# Nanobody swaps against a Halodesulfovibrio ArsR family regulator

A glutamine on one of the target's helices lay where two loops of the starting nanobody, CDR1 and CDR3, came together. The target was an ArsR family transcriptional regulator from Halodesulfovibrio, possibly a single domain of it, and the binder was a 113-residue VHH. Nothing here was measured: the structures and the effect of each swap were inferred from computer predictions.

Target sequence: MTTHKLPLKMSIAQIFTDQAPRTKHHVFVELKSSYGTEKQFTRDTIENHLMSLKAVGILKAEEARLTARNELVQAYVITSFGLSKLASKLN

Starting nanobody: DVQLQASGGGSVQAGGSLRLSCVASQNLSTQTVWGWYRQVPGSQRERVALIVVGYTKYAGSVEGRFTISRDNAKNSIYLQMNNLKPEDSAVYYCRAQYVTAYWGQGTQVTVSS

Co-folded model of the target and the binder:
């Protein structure tokens, strides 16, 4: 198949359109099958995109979560502004 | 390797109704953005409606007359088209977008005055 993939940042944003809160680790796992061979595909890059999406109001911060290894990680959720803007741009 | 199959087109007199269906060959994620588009020969494809969890949007020309809906259990979306007008005549396409986009084959809708 030669179908064009979305830019990584757009696919990251799309993960949140079901309005569930997620961390960078959830995003990494979800997109690994589609982007995992790309050099840019790292948890650091994903977190930078999440912070950028928050800065422009697509996502908002939610309560931080503890991982199984007691790491405190930021969770994010889509805003109503983000949902409407992203849905239109994805189509 | 997702395939979309659109159906339900046909000929109808102005004021009539049709219901379009689009089924995916496999389960798609809840984050999938689905849409219906239409195209008249010689023109660009126009978005008619879109749906994602908890959000729908319509082209102004069809708002109040068309309704998009999603049935996740059947991997399907629908477009209920009421009070059809001759200017609604077009080939209608469904689209699903998650990471990549998938398009269905078109289904012809023809509305006679």
């Amino acid at each position: 198949m030669t179908t064009h993939k979305l830019p990584l940042k757009m696919s990251i944003a799309q993960i949140f359109t079901d309005q569930a809160p997620r961390t960078k680790h959830h995003v990494f796992v979800e997109l690994k099958s589609s982007y995992g061979t790309e050099k840019q595909f790292t948890r650091d890059t994903i977190e930078n995109h999440l912070m950028s999406l928050k800065a422009v109001g697509i996502l908002k911060a939610e309560e931080a979560r503890l991982t199984a290894r007691n790491e405190l990680v930021q969770a994010y959720v889509i805003t109503s502004f983000g949902l409407s803007k992203l849905a239109s741009k994805l189509n | 390797d997702v395939q979309l199959q659109a159906s339900g087109g046909g000929s109808v007199q102005a004021g009539g109704s049709l219901r379009l269906s689009c089924v995916a060959s496999q389960n798609l994620s809840t984050q999938t953005v689905w849409g219906w588009y239409r195209q008249v020969p010689g023109s660009q494809r126009e978005r008619v409606a879109l749906i994602v969890v908890g959000y729908t949007k319509y082209a102004g020309s069809v708002e109040g007359r068309f309704t998009i809906s999603r049935d996740n259990a059947k991997n399907s979306i629908y477009l209920q088209m009421n009070n059809l007008k001759p200017e609604d005549s077009a080939v209608y396409y469904c689209r699903a977008q998650y990471v990549t986009a998938y398009w269905g084959q078109g289904t012809q809708v023809t509305v006679s005055s």

That glutamine was target Gln14. Numbering runs sequentially along each chain and follows no antibody scheme. Every swap was made in the binder, on the current lead, meaning the best design up to that point.

## 1. p.Gln31Phe

The complex with p.Gln31Phe was predicted to be far looser than with the current lead, the starting nanobody. In CDR1, Gln31 had rested against target Gln14, Ile15 and Asp18, hydrogen bonding to the Ile15 backbone and, through its own backbone, to Gln14 and Thr17. The mutant could not be placed reliably and was dropped. A rigid ring without hydrogen-bonding groups may have suited this polar spot poorly.

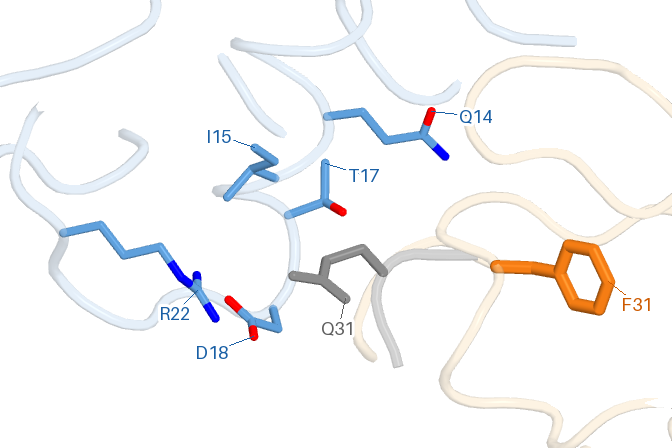
The p.Gln31Phe swap laid onto the earlier pose, with the old side chain in gray, the new one in orange, and target Gln14, Ile15, Thr17, Asp18 and Arg22 in blue. These views use one predicted model apiece and draw its polar contacts as dashes; the text goes by what most predictions agree on, which may be fewer bonds.

## 2. p.Tyr55Trp

Between p.Tyr55Trp and the current lead, the predicted binding advantage went to the lead. Tyr55 in CDR2 had lain across target Leu83, Ser84 and Ala87. Tryptophan kept the latter two but lost Leu83, and binder Gln97 left target Leu90. The wider ring apparently fitted this helix face less well.

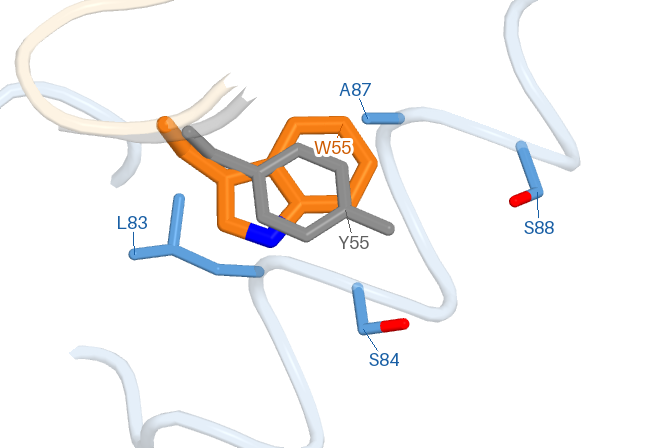
The p.Tyr55Trp swap beside target Leu83, Ser84, Ala87 and Ser88.

## 3. p.Val33Leu

Here p.Val33Leu kept predicted binding about steady and was not retained. Val33 in CDR1 had touched target Leu90 and Asn91, whereas leucine touched Ala87 and Asn91. Backbone hydrogen bonds from binder Gln31 to target Thr17 and from binder Val53 to target Gln19 disappeared. The longer side chain seemed merely to trade one hydrophobic partner for another.

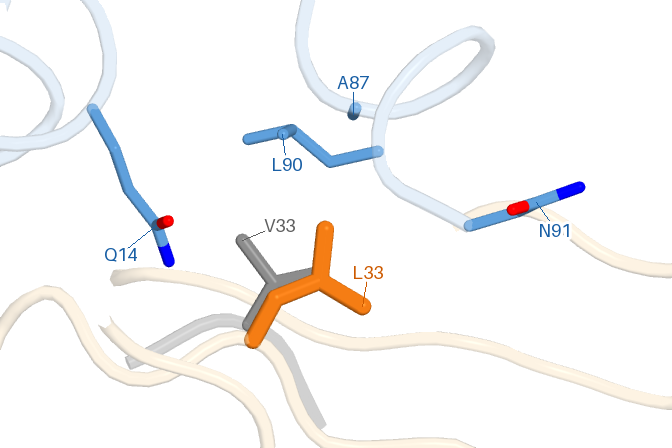
The p.Val33Leu swap with target Gln14, Ala87, Leu90 and Asn91.

## 4. p.Val99Gly

Per the model, p.Val99Gly probably left affinity about unchanged, so the lead stayed. Val99 in CDR3 had nestled against target Lys5, Ser34 and Tyr35, with a backbone-to-backbone hydrogen bond to Leu6. Glycine gave these up for a backbone bond to target Gln14, while binder Val52 gained contact with target Leu83. The gains may have offset the losses.

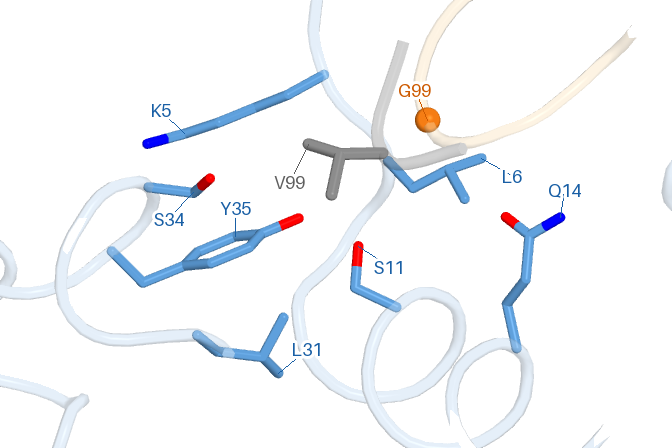
The p.Val99Gly swap among target Lys5, Leu6, Gln14, Ser34 and Tyr35.

## 5. p.Val52Leu

The nanobody bearing p.Val52Leu likely formed a tighter complex in the model, and it became the current lead. Val52 in CDR2 had only grazed target Thr17, Leu83 and Ala87. Leucine, one carbon longer, settled against Thr17 and Ala87. Filling that gap probably outweighed losses elsewhere, including binder Arg47's hydrogen bond to the target Ser88 backbone.

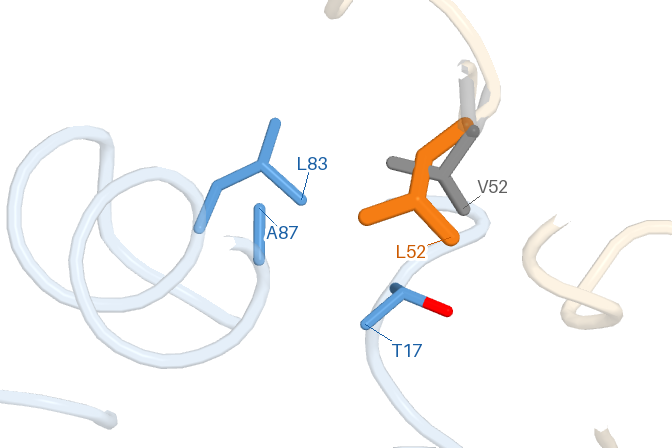
The p.Val52Leu swap facing target Thr17, Leu83 and Ala87.

## 6. p.Gln31Phe

With p.Gln31Phe set against the new lead, predicted binding favored the lead by a wide margin. Gln31 had still been hydrogen bonded to target Gln14 and the Ile15 backbone. Phenylalanine again yielded no dependable binding geometry, so Leu52 did not rescue it.

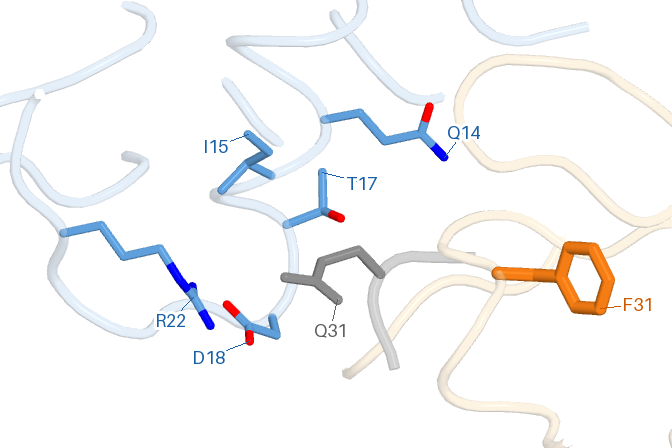
The p.Gln31Phe swap superimposed on the earlier pose, near target Gln14, Ile15, Thr17 and Asp18.

## 7. p.Gln31Ser

Here p.Gln31Ser raised predicted binding and was carried forward. Serine kept glutamine's hydrogen bonds to target Gln14 and the Ile15 backbone, and restored the backbone bond to Thr17 seen at the start. It no longer leaned on target Asp18, which binder Thr30 now touched and hydrogen bonded. The short side chain plausibly let CDR1 seat better, although binder Lys57 lost its bond to target Ser88.

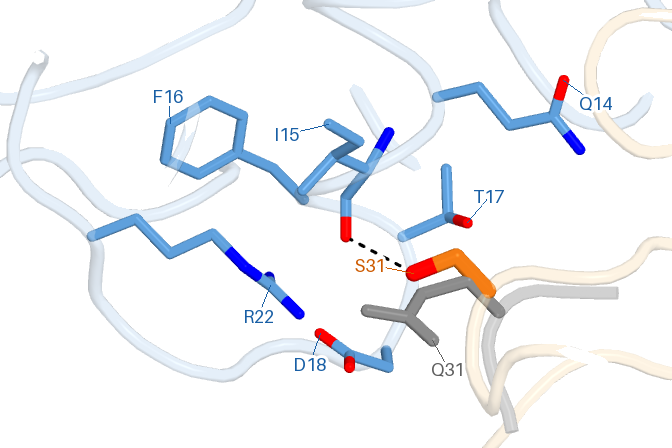
The p.Gln31Ser swap beside target Gln14, Ile15, Thr17 and Asp18.

## 8. p.Val33Leu

Per the model, p.Val33Leu probably boosted affinity this time, and it joined Ser31 and Leu52 in the lead. Valine had been touching only target Leu90; leucine reached both Leu90 and Asn91. Binder Leu52 also gained target Leu83, while binder Gln97 lost a hydrogen bond to target Gln14. The swap's value apparently depended on the changes made since mutant 3.

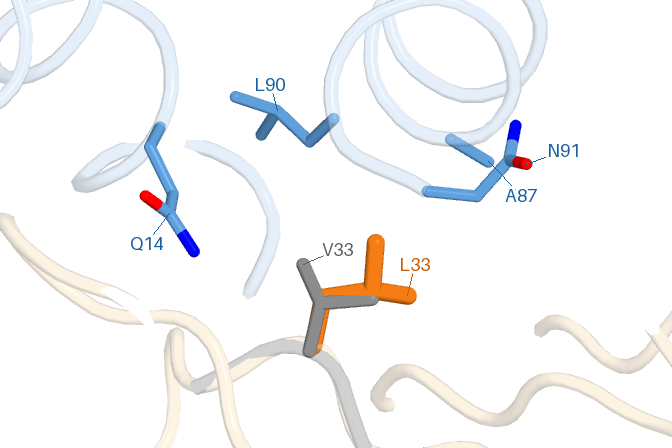
The p.Val33Leu swap near target Ala87, Leu90 and Asn91.

## 9. p.Gly54Lys

The p.Gly54Lys complex was predicted to be much looser than the current lead's. Gly54 in CDR2 had just brushed target Gln19, and lysine found no lasting partner. Binder Ser31 rearranged its hydrogen bonds, and binder Thr30 left target Asp18. Glycine permits backbone shapes that other residues resist, which may have mattered in this loop.

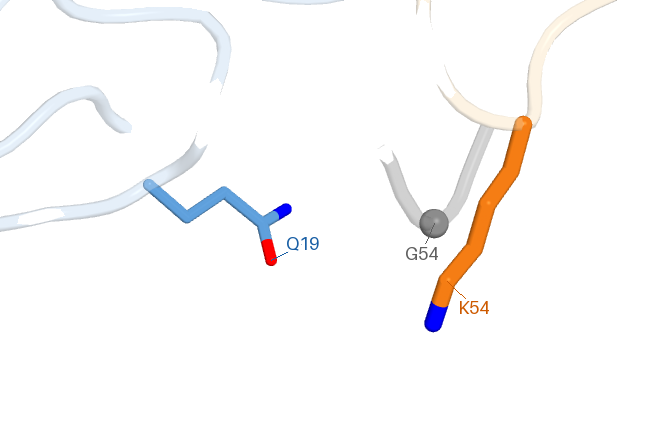
The p.Gly54Lys swap near target Gln19.

## 10. p.Ser31Val

For p.Ser31Val versus the current lead, the predicted advantage lay heavily with the lead. Serine's hydrogen bonds to target Gln14, Ile15 and Thr17 vanished, and valine held no stable contact. Binder Thr32 met target Thr17 and Asp18 as Thr30 let go of Asp18. A branched side chain lacking a hydroxyl seemed to displace the loop.

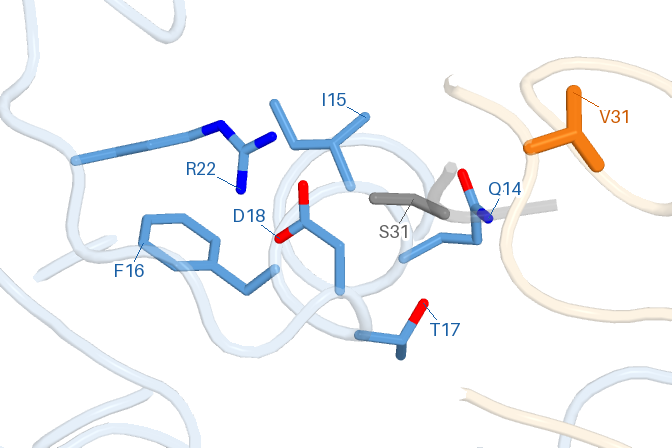
The p.Ser31Val swap with target Gln14, Ile15, Thr17 and Asp18.

## 11. p.Ser31Trp

Here p.Ser31Trp sharply lowered predicted binding. Tryptophan reached further than serine, touching target Gln14, Ile15, Asp18, Arg22 and Glu30 and hydrogen bonding to Asp18. However, the backbone bond to Thr17 was lost, as was binder Thr30's hold on Asp18. The added surface apparently could not make up for a disturbed CDR1.

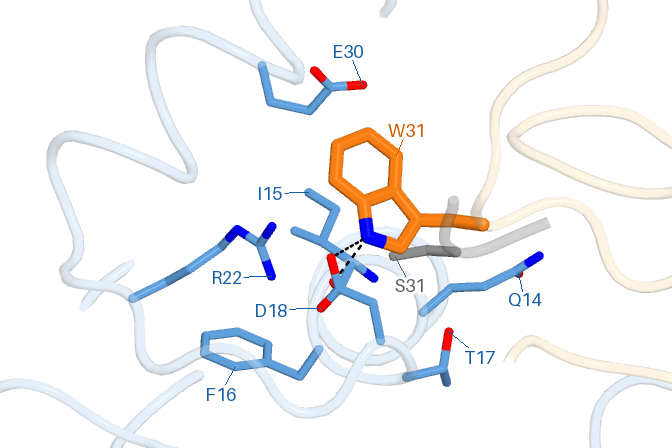
The p.Ser31Trp swap among target Gln14, Ile15, Asp18, Arg22 and Glu30.

## 12. p.Thr100Gly

Per the model, p.Thr100Gly probably made little difference to affinity, and it was not kept. Thr100 in CDR3 had rested on target Thr3 and Lys5, while glycine only skimmed Thr2 and His4. Binder Tyr102 picked up target Met1. The threonine's contacts with this N-terminal loop appeared dispensable.

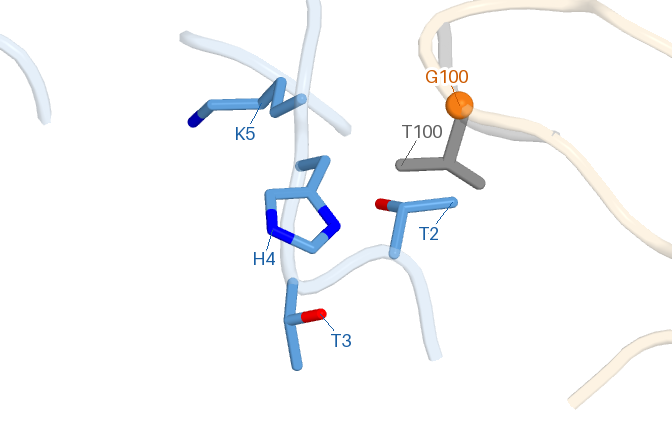
The p.Thr100Gly swap beside target Thr2, Thr3, His4 and Lys5.

## 13. p.Leu33Ala

The modelled p.Leu33Ala complex was likely about as tight as the current lead's, and leucine stayed. Alanine kept target Leu90 but lost Asn91, while binder Leu50 moved from target Asn91 to Ala87. Such repacking may have compensated. Since alanine matched leucine, side-chain length alone did not explain leucine's earlier gain over valine.

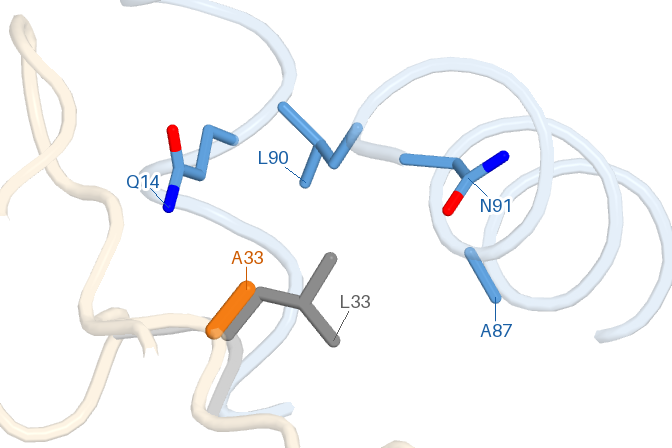
The p.Leu33Ala swap with target Ala87, Leu90 and Asn91.

## 14. p.Gly54Ser

Between p.Gly54Ser and the current lead, predicted binding strongly favored the lead. Serine replaced glycine's glancing contact with target Gln19 with nothing persistent. As with lysine, binder Ser31 lost its backbone bond to target Thr17, and binder Thr30 its bond to target Asp18. That a small neutral residue did this too suggested a need for glycine itself.

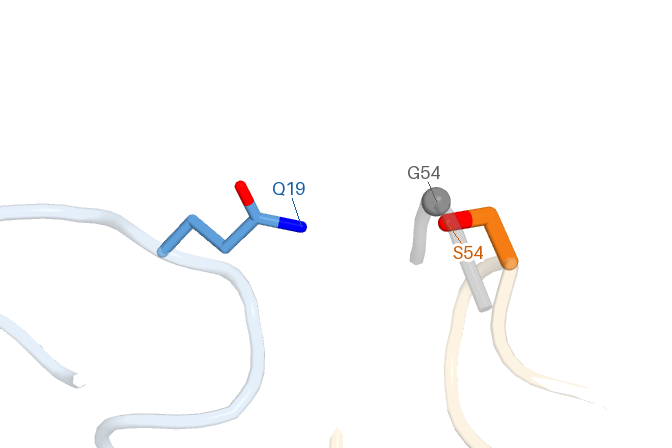
The p.Gly54Ser swap next to target Gln19.

## 15. p.Ser31Arg

Here p.Ser31Arg cut predicted binding steeply. Arginine formed salt bridges with target Asp18 and Glu30, but brought its positive charge close to target Arg22. Serine's backbone bond to Thr17 went, along with binder Thr30's contacts with Asp18. Repulsion may have contributed, although neutral replacements had also fared badly.

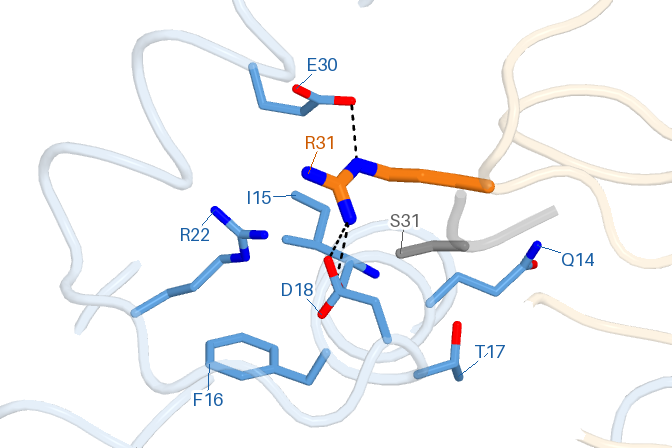
The p.Ser31Arg swap near target Ile15, Asp18, Arg22 and Glu30.

## 16. p.Ser31Thr

Per the model, p.Ser31Thr probably reduced affinity greatly. Threonine touched target Ile15 and Asp18 and kept the backbone bond to Gln14, but lost serine's bonds to Thr17 and the Ile15 backbone. Binder Thr30 again left Asp18. Even with a hydroxyl present, one extra methyl group seemed enough to upset the arrangement.

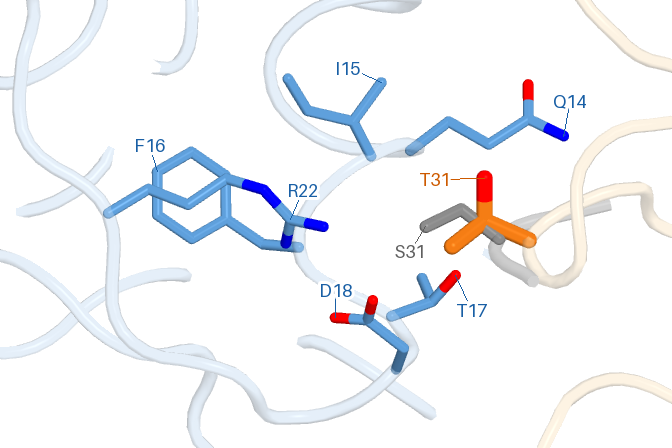
The p.Ser31Thr swap beside target Gln14, Ile15, Thr17 and Asp18.

## 17. p.Ser31Asn

The complex carrying p.Ser31Asn was expected to be far looser than with the current lead. Asparagine kept serine's bonds to target Gln14 and Ile15 and added one to Asp18. It lost the Thr17 bond, and binder Thr30 no longer lay snugly against Asp18. These modest shifts only partly accounted for so large a predicted drop.

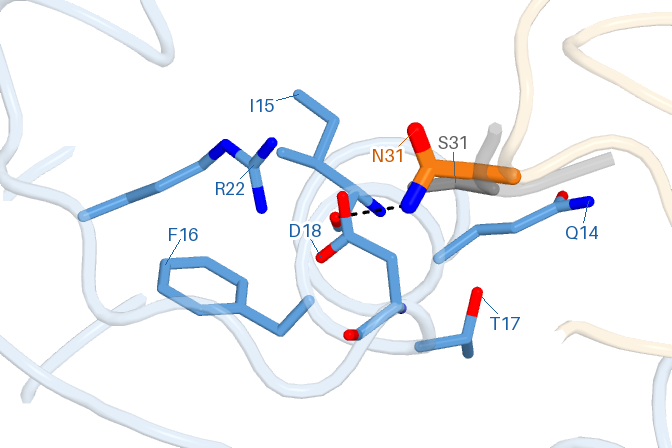
The p.Ser31Asn swap with target Gln14, Ile15, Thr17 and Asp18.

## 18. p.Thr32Tyr

For p.Thr32Tyr versus the current lead, the lead held a large predicted advantage. Both threonine and tyrosine at this CDR1 position only grazed target Gln14. Binder Gln97 and Tyr98 gained contacts there, while binder Leu52 lost target Leu83. The contacts did not explain the result.

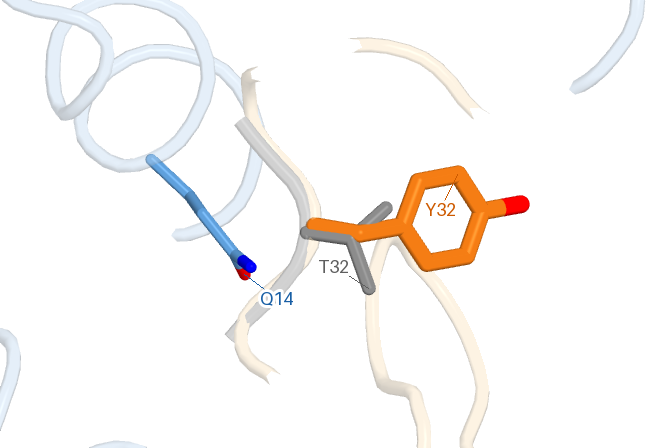
The p.Thr32Tyr swap near target Gln14.

## 19. p.Val99Gly

Here p.Val99Gly lowered predicted binding and was set aside. As in mutant 4, glycine exchanged valine's contacts with target Lys5, Leu6, Ser34 and Tyr35 for a backbone bond to Gln14. This lead already touched target Leu83 through binder Leu52, so one earlier compensation may no longer have been available.

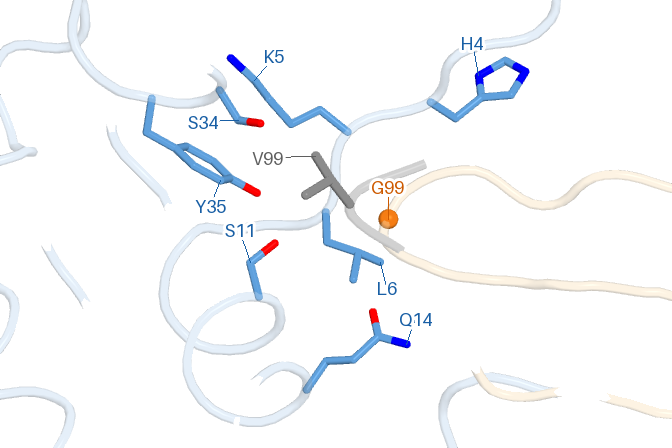
The p.Val99Gly swap among target Lys5, Leu6, Gln14, Ser34 and Tyr35.

## The best design and what the target wanted

The best design was mutant 8, combining p.Val52Leu, p.Gln31Ser and p.Val33Leu. It was predicted to bind far better than the starting nanobody, with a confidently modelled interface.

Final nanobody: DVQLQASGGGSVQAGGSLRLSCVASQNLSTSTLWGWYRQVPGSQRERVALILVGYTKYAGSVEGRFTISRDNAKNSIYLQMNNLKPEDSAVYYCRAQYVTAYWGQGTQVTVSS

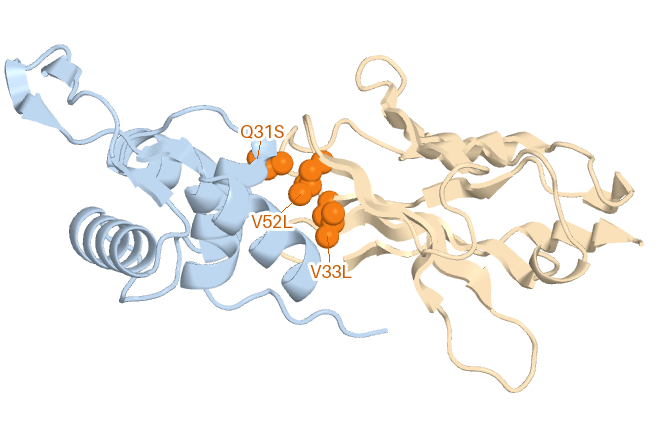
The whole final complex, with the target in pale blue, the binder in pale orange and the side chains that differ from the start as orange spheres.

Along target Gln14 to Asp18, the predictions favored precise hydrogen bonding over added bulk. Serine was the best residue tried at binder position 31, bonding to Gln14, Ile15 and Thr17 while neighboring Thr30 engaged Asp18. Glutamine was workable there, but aromatic, branched and positively charged replacements, and even asparagine, were strongly disfavored.

Along target Leu83 to Asn91, the predictions favored moderate hydrophobic side chains: leucine at binder position 52, tyrosine over tryptophan at 55, and leucine or alanine at 33 once Ser31 and Leu52 were present. In CDR3, they favored keeping Val99 against target Lys5, Ser34 and Tyr35, while Thr100 mattered little. They also favored leaving binder Gly54 and Thr32 alone, since the swaps tried at both carried large predicted costs even though neither residue made much contact with the target.